# Nanobody mutants against an alphaproteobacterial cAMP-binding domain

The target is a cAMP-binding domain from Alphaproteobacteria, of the kind found in CRP or in the regulatory subunits of cAMP-dependent protein kinases.

Target sequence: MPESLFRNRVLKSLSPEDFALLRPSLHRVELDIKAQLEIAHQPIRNGYFPERGIASVVATMTGGRQCEVGIIGYDGMTGIALILGQDSSSNETYIQVAGNGWRLPVEIIRPAVAESPSLRTSVLDYAHAFLVQSSRTALVNGHSKIEERLARWLLMIHDRSDGDKIYLTHEFLATMLGARRPGVTTALQMLEYRGLVRAKRGEVTIIDRVGLMELTHGAYGEEEQRYFGLATAA

Starting nanobody, numbered sequentially along the chain: EVKLVESGGGLVQPGGSLRLSCAASGSTFILDAMGWYRQTPGKQRDLVADITIGGDTLYGDSVKGRFTISRDNTKNTVYLQMNSLKPEDTAVYYCYGARLGLGLYWGQGTQVTVSS

Predicted structure:
Amino acid sequence: MPESLFRNRVLKSLSPEDFALLRPSLHRVELDIKAQLEIAHQPIRNGYFPERGIASVVATMTGGRQCEVGIIGYDGMTGIALILGQDSSSNETYIQVAGNGWRLPVEIIRPAVAESPSLRTSVLDYAHAFLVQSSRTALVNGHSKIEERLARWLLMIHDRSDGDKIYLTHEFLATMLGARRPGVTTALQMLEYRGLVRAKRGEVTIIDRVGLMELTHGAYGEEEQRYFGLATAA
Amino acid sequence: EVKLVESGGGLVQPGGSLRLSCAASGSTFILDAMGWYRQTPGKQRDLVADITIGGDTLYGDSVKGRFTISRDNTKNTVYLQMNSLKPEDTAVYYCYGARLGLGLYWGQGTQVTVSS
């Protein structure tokens, strides 16, 4: 039976040598809802590696309009801007689903990435995966219907969750999707009517994941499925 | 020249206990983290448990609640108390030590065998 020390995919993938560069400075943290992990245009001081929970990466326009540009769960890490050679990000990153994980100071991340080609490759592989996620989100936001976008969002959260229950508000969903709250409410009702989810105050339960995937008409597709090691179409 | 020397391995019946020790010699510095990996034949080494100089511990899921790691920083020594041992704990246990930003040191390994 394989034993895994970490659930977090970036940490789990490390060689003993790369792990040794980081281990003395890896600190356990609780990831409380709304905790700010990165503040727009301010120095990033830590990278975070969720074990449970989900961080939302949010872009904000002048005037305050917001859209989620990506999510980070046990599949990845925050601090992507540091990996790419920057001190800060133009986006904010905060916890949308509470959990726990690991924290590393920037003072450890930068030298370790500079010193170890294998560690650098591991973190850049994730940075690329995040770029792909964000690019596909942009495509979907431009071309898919609100119910397809909502279904995709629920599937992506579900991929990073421990069970079938997703805790959220309709107002929060509207912000994340860049949509109006009544439109999100109507879309959720349609998903529930079709037997794909069960919705109640503050909670959505995934009932028929395959049906949700089909509903997206490709917005949640083969790329997203392969990323999490789900069944692939030959 | 840092050398890690393990002791305490051996043969034990299921449900039994063993205590592993590992001391660093030849070092003028305290290792920032120390711990244990184990390896079963045909598999890669898996981290069993470790402990940082500040006392932060990490345990593999299969050993939580059964194994306890501790260290004596003044002796640069790490201990692994293994209770409620199971046949699947059978492996070669390797001590490791880490120095922040510099490197990883390995012991030569000690065999732990759990069988009736």
């Amino acid at each position: 039976m394989p034993e895994s020390l970490f659930r977090n995919r970036v940490l789990k993938s490390l060689s003993p040598e790369d792990f040794a560069l980081l281990r003395p400075s890896l600190h356990r943290v609780e990831l409380d809802i709304k905790a700010q992990l990165e503040i727009a245009h301010q120095p990033i001081r830590n990278g975070y590696f969720p074990e449970r929970g989900i961080a939302s990466v949010v872009a904000t326009m002048t005037g305050g309009r917001q859209c989620e540009v990506g999510i980070i769960g046990y599949d990845g890490m925050t601090g992507i801007a540091l990996i790419l050679g920057q001190d800060s990000s133009s986006n904010e990153t905060y916890i949308q689903v509470a959990g726990n994980g690991w924290r590393l100071p920037v003072e450890i991340i930068r030298p370790a990435v500079a010193e170890s080609p294998s560690l650098r490759t591991s973190v850049l592989d994730y940075a690329h995966a995040f770029l792909v996620q964000s690019s596909r989100t942009a495509l979907v936001n431009g071309h898919s219907k609100i119910e397809e976008r909502l279904a995709r969002w629920l599937l992506m959260i579900h991929d990073r969750s421990d069970g079938d229950k997703i805790y959220l508000t309709h107002e929060f969903l509207a912000t994340m999707l860049g949509a109006r709250r009544p439109g999100v409410t109507t879309a959720l009702q349609m998903l529930e009517y079709r037997g794909l989810v069960r919705a109640k105050r503050g909670e959505v339960t995934i009932i028929d994941r395959v049906g949700l995937m089909e509903l997206t008409h490709g917005a949640y597709g083969e790329e997203e499925q392969r990323y999490f090691g789900l069944a692939t179409a030959a | 020249e840092v050398k890690l020397v393990e002791s305490g391995g051996g043969l034990v019946q299921p449900g039994g206990s063993l205590r592993l020790s590992c001391a660093a010699s030849g070092s003028t510095f305290i290792l920032d983290a120390m711990g244990w990996y184990r390896q079963t034949p045909g598999k890669q080494r898996d981290l069993v448990a470790d402990i940082t100089i500040g006392g932060d511990t990490l345990y593999g899921d299969s050993v939580k609640g059964r194994f306890t790691i501790s260290r004596d920083n003044t002796k640069n020594t790490v201990y692994l108390q293994m209770n409620s041992l199971k046949p699947e704990d059978t492996a070669v246990y390797y001590c490791y030590g880490a120095r922040l930003g510099l490197g990883l040191y390995w012991g030569q390994g000690t065999q732990v065998t759990v069988s009736s």

All structures and binding outcomes here come from computation, and none has been tested by experiment.

## CDR loops opposite target R23 and P24

The predicted verdict on A33T/D50N/L102F/L104F is greatly reduced binding relative to the starting design, which serves as the baseline. In that design, binder D50 in CDR2 lies against target R23 and forms a salt bridge with it, while A33 in CDR1 only grazes target R23 and P24. In CDR3, L104 rests on target E17 and A20, and L102 has no stable partner.

The mutant cannot be placed on the target with confidence, so its new contacts are unknown. Asparagine keeps the shape of aspartate but lacks its charge, which makes loss of the salt bridge a plausible cause. The other three mutations all add bulk and may also contribute.

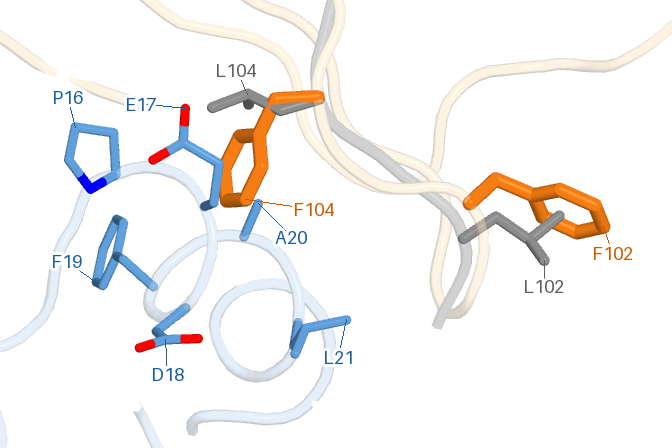
L104F and L102F, overlaid on the earlier pose near target residues P16 to L21, with old side chains in gray, new ones in orange and target residues in blue. Throughout, dashed lines are the polar contacts of just the one model drawn; some don't hold up in repeat predictions, and the text doesn't count them.

D50G, applied alone to the baseline, yields a far looser predicted binder. Glycine has no side chain with which to pair with target R23 or lie against it, and again no reliable pose emerges. This single mutation shows that the modelled interface depends on position 50, although it does not separate the role of charge from that of packing.

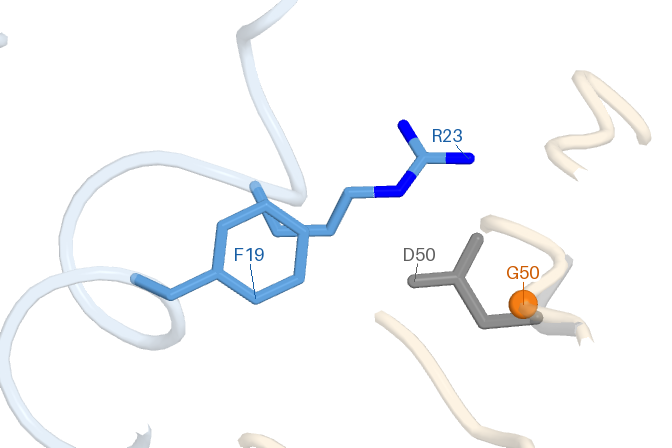
D50G, overlaid on the earlier pose, with target F19 and R23.

Following D32F, predicted binding to the target is sharply reduced. Binder D32, in CDR1, sits against target P24 in the baseline. Aromatic rings often stack well on proline, yet this mutant has no dependable binding mode. The ring may be too large for the space, or the aspartate may help to shape the loop; the contacts do not distinguish these possibilities.

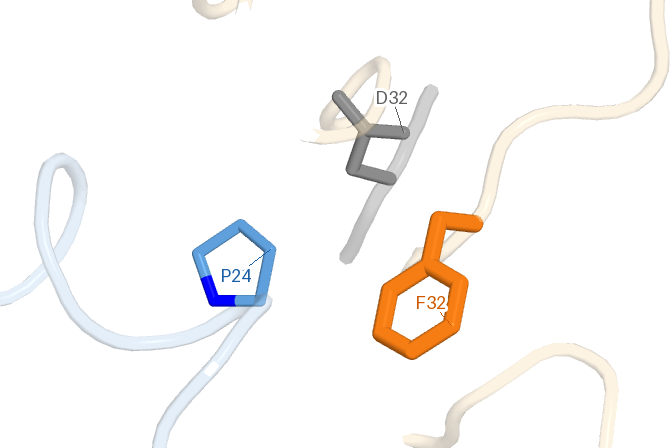
D32F with target P24.

With D50E in place, modelled binding is much weaker than for the baseline. Glutamate retains the negative charge that pairs with target R23 and adds just one methylene group, but even this mutant lacks a well-defined pose. Charge alone therefore appears insufficient. The salt bridge probably needs the carboxylate at the shorter reach that aspartate provides.

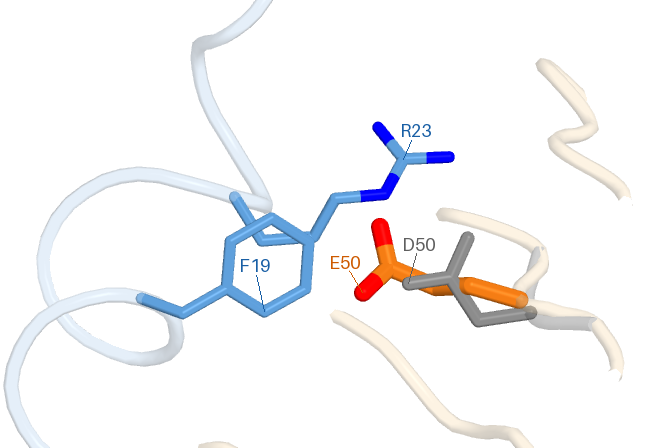
D50E, overlaid on the earlier pose, with target F19 and R23.

Carrying D32F/A33D/D50P/Y96A, the binder is expected to attach far less firmly. These mutations replace the D32 contact with target P24 and the D50 salt bridge to target R23. They also alter two marginal contacts, those of A33 with target R23 and P24 and of Y96, at the base of CDR3, with target F19 and R23.

The position of the mutant on the target is unresolved, and the new aspartate at 33 evidently does not rescue it. Because D32F alone is already damaging, as are both single replacements of D50, little can be concluded about A33D or Y96A. The starting design remains the baseline.

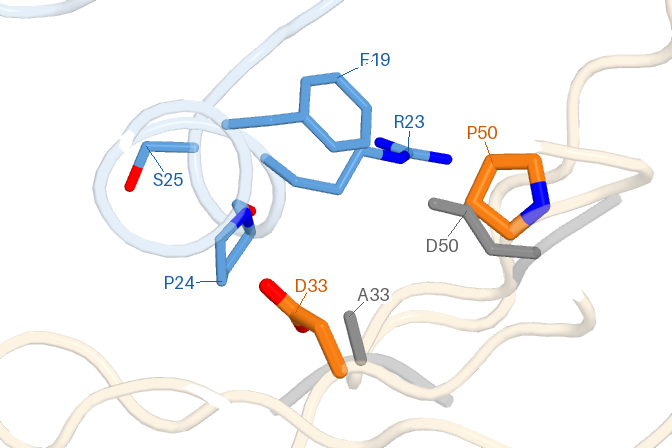
D50P and A33D, overlaid on the earlier pose, with target F19, R23, P24 and S25.

## The CDR1 margin and the patch around target L5

For L31I, predicted affinity is greatly increased relative to the baseline. Neither leucine nor isoleucine at this CDR1 position makes a persistent contact with the target, and elsewhere binder L100 loses its packing against target P24. The contacts thus do not explain the gain. One possibility is that the β-branched isoleucine favors a loop conformation that better presents the neighboring D32 and A33. L31I is carried forward into the new baseline.

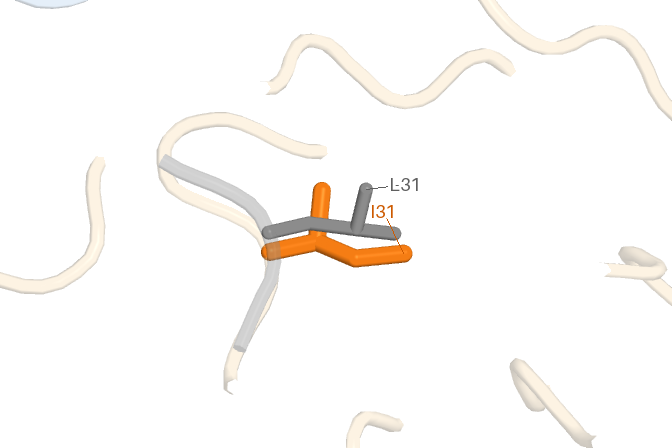
L31I, with no target residue near enough to be drawn.

The computed verdict on L58M is reduced binding. Binder L58, in CDR2, fills a hydrophobic patch formed by target L5, F6, F19 and W102. Methionine keeps all of these partners and also reaches target R23, so the mutant fares worse despite touching more of the target. The compact, branched leucine may fit the patch more snugly, whereas a flexible methionine pays a higher cost to become ordered. Leucine is retained.

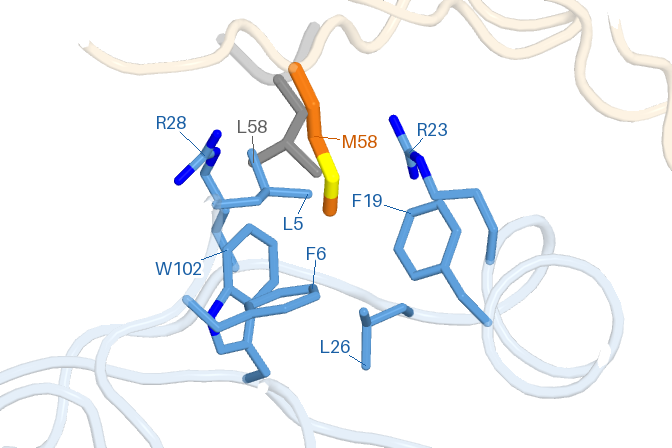
L58M with target L5, F6, F19, R23 and W102.

## CDR3 and the helical face around target A20

T28S/I31L/A98V/L100K, applied to the baseline, yields a binder predicted to be about equivalent. In CDR1, positions 28 and 31 stay clear of the target before and after mutation. In CDR3, V98 lies on target A20 and P24 just as A98 does. L100 only brushes target P24, S25 and I108, whereas K100 settles against P24, presumably through the aliphatic part of its side chain.

This mutant reverses L31I without the expected penalty. Either the other mutations compensate, or the benefit of isoleucine depends on the surrounding sequence. The set is not carried forward.

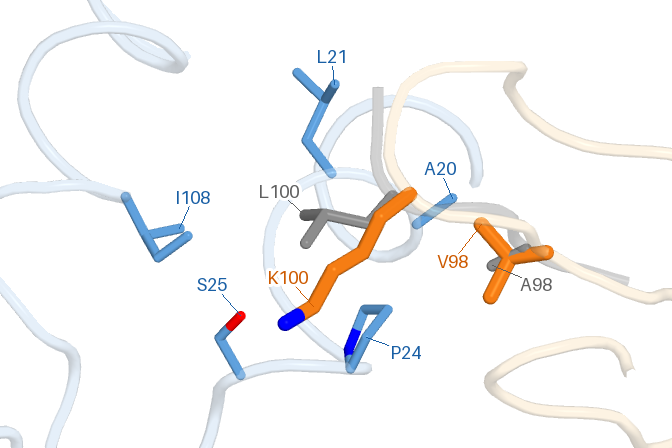
A98V and L100K with target A20, L21, P24, S25 and I108.

Following G101E, computed binding is essentially unaltered. Neither residue at this CDR3 position engages the target consistently, which suggests that the added charge is accommodated in solvent. Elsewhere, binder D56 gains packing against target R28, with no evident net benefit. The baseline keeps its glycine.

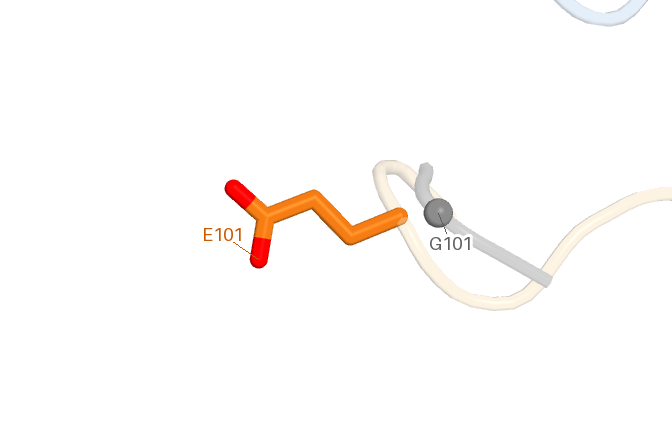
G101E, with no target residue near enough to be drawn.

With G103V in place, predicted binding is stronger than for the baseline. The glycine, in CDR3, has no lasting target contact, and the valine makes only a glancing one with target L21. The larger changes occur elsewhere. Binder framework residue Y37 gains a hydrogen bond to the backbone of target P16, binder R45 comes to rest on the same proline, and binder Y96 packs against target A20.

In exchange, binder L47, A98 and L104 lose their packing on target F19, A20 and P16, respectively. Valine restricts the backbone much more than glycine does, so it may act by constraining CDR3 and slightly reseating the nanobody. G103V joins L31I in the baseline.

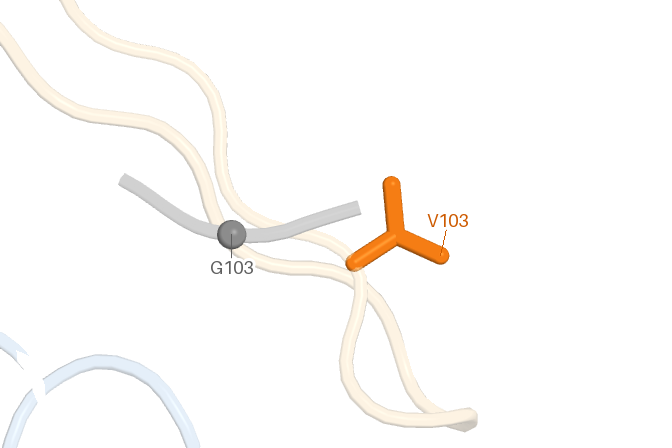
G103V, with no target residue near enough to be drawn.

## CDR2 and CDR3 across the binding face

Carrying D50N/Y59R/L100N/L102F, the binder is predicted to attach much less firmly. In the baseline, binder D50 holds its salt bridge to target R23, and Y59 in CDR2 is at the fringe of target L5. Binder L100 rests on target P24, and L102 now occupies a nonpolar surface made by target L21, P111 and A112.

The mutant has no trustworthy pose. Removing the charge at 50 could account for this, in line with the earlier replacements there. L102F has only been tried alongside D50N, so its own effect is unknown, as are those of Y59R and L100N.

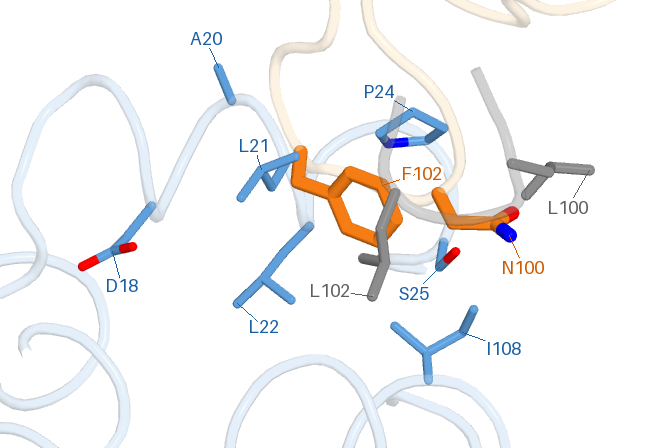
L102F and L100N, overlaid on the earlier pose, with target A20, L21, P24, S25 and I108.

For the CDR2 mutant D50S/D56E/L58P/Y59H, modelled affinity is greatly decreased relative to the baseline. Besides the D50 salt bridge, these mutations disturb binder D56, which forms salt bridges with target R23 and R28, packs on R28 and has a backbone-mediated hydrogen bond with R23. They also replace L58, here lying against target L5, F19, R23 and W102, and the peripheral Y59.

No binding mode can be assigned with confidence. Serine cannot supply the charge at 50, glutamate lengthens the acid at 56, and proline may distort the strand at 58. Any of these could be harmful, and the mutant does not separate them.

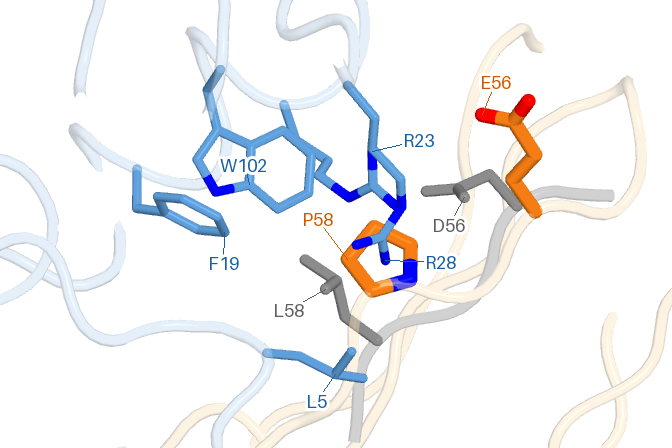
L58P and D56E, overlaid on the earlier pose, with target L5, F19, R23, R28 and W102.

The predicted verdict on Y96R/A98V/L100F/L104W is strongly reduced binding. In the baseline, these CDR3 residues cover the target's helical face: Y96 on A20, A98 and L100 on P24, and L104 on E17, A20 and L21.

The mutant adopts a different pose. Binder F100 lies against target D125, Y126, A129 and Y227, R96 and W104 only skim target A231, and V98 has no consistent partner. A98V was part of an earlier neutral mutant, so the new charge and the larger aromatic rings are the likelier causes. They may fit poorly against the small side chains of target A20 and P24.

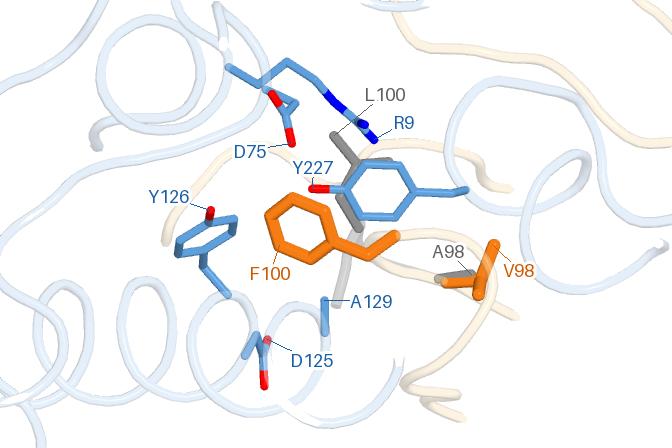
L100F and A98V, with the old binder overlaid on the new pose, near target D125, Y126, A129 and Y227.

I53V/T57I/L100K/G101E, applied to the baseline, yields a tighter predicted binder. Positions 53 in CDR2 and 101 in CDR3 remain without stable target contacts. Binder I57 preserves the hydrogen bond that T57 makes with target R28, as suits an interaction that runs through the backbone. K100 takes over from L100 against target P24.

These contacts are unchanged in kind and do not explain the improvement. G101E was neutral alone and L100K belonged to a neutral set, but neither observation isolates the cause here. All four mutations are carried forward.

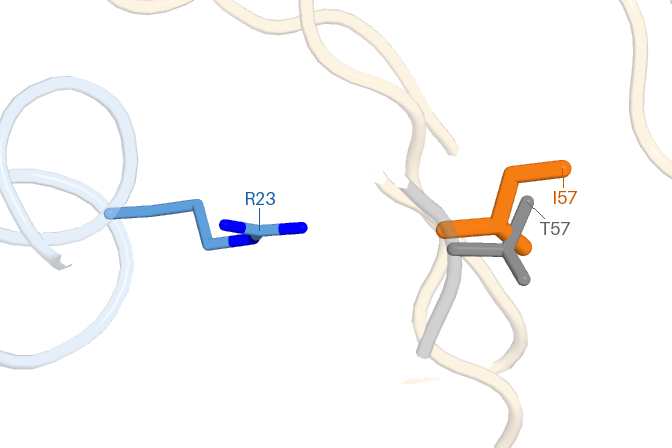
T57I with target R23.

## The complex and the preferences of the target

The best design overall carries L31I/I53V/T57I/L100K/G101E/G103V. It is predicted to bind far better than the starting nanobody, and its interface is modelled with confidence.

Final sequence: EVKLVESGGGLVQPGGSLRLSCAASGSTFIIDAMGWYRQTPGKQRDLVADITVGGDILYGDSVKGRFTISRDNTKNTVYLQMNSLKPEDTAVYYCYGARKELVLYWGQGTQVTVSS

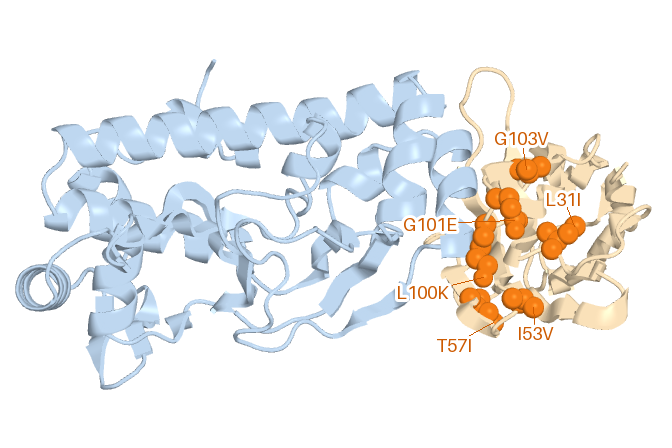
The whole final complex, with the target in pale blue, the binder in pale orange and the side chains that differ from the start as orange spheres.

The predictions favor an acidic CDR2 facing the target's arginines. The clearest requirement is aspartate at binder position 50, paired with target R23, and even glutamate is a poor substitute. Binder D56 bridges target R23 and R28, although it has not been mutated alone. Next to it, leucine is preferred to methionine at 58, on the patch formed by target L5, F19 and W102. Position 57 bonds through its backbone and accepts threonine or isoleucine.

On the helical face, the models favor keeping binder D32, A33 and A98 against target P24, with leucine or lysine at 100. Binder Y96, L102 and L104 provide largely nonpolar cover over target E17, A20, L21, P111 and A112. The framework completes the interface, with Y37, Q44 and R45 around target P16, L47 on target L5, and D61 hydrogen-bonded to the backbone of target S4 and L5.

At the margins, the predictions favor the β-branched I31 and V103, which probably act through loop shape, although the benefit of I31 may depend on context. They disfavor replacing D50, placing phenylalanine at 32, and loading the contact face of CDR3 with several bulky or charged side chains at once.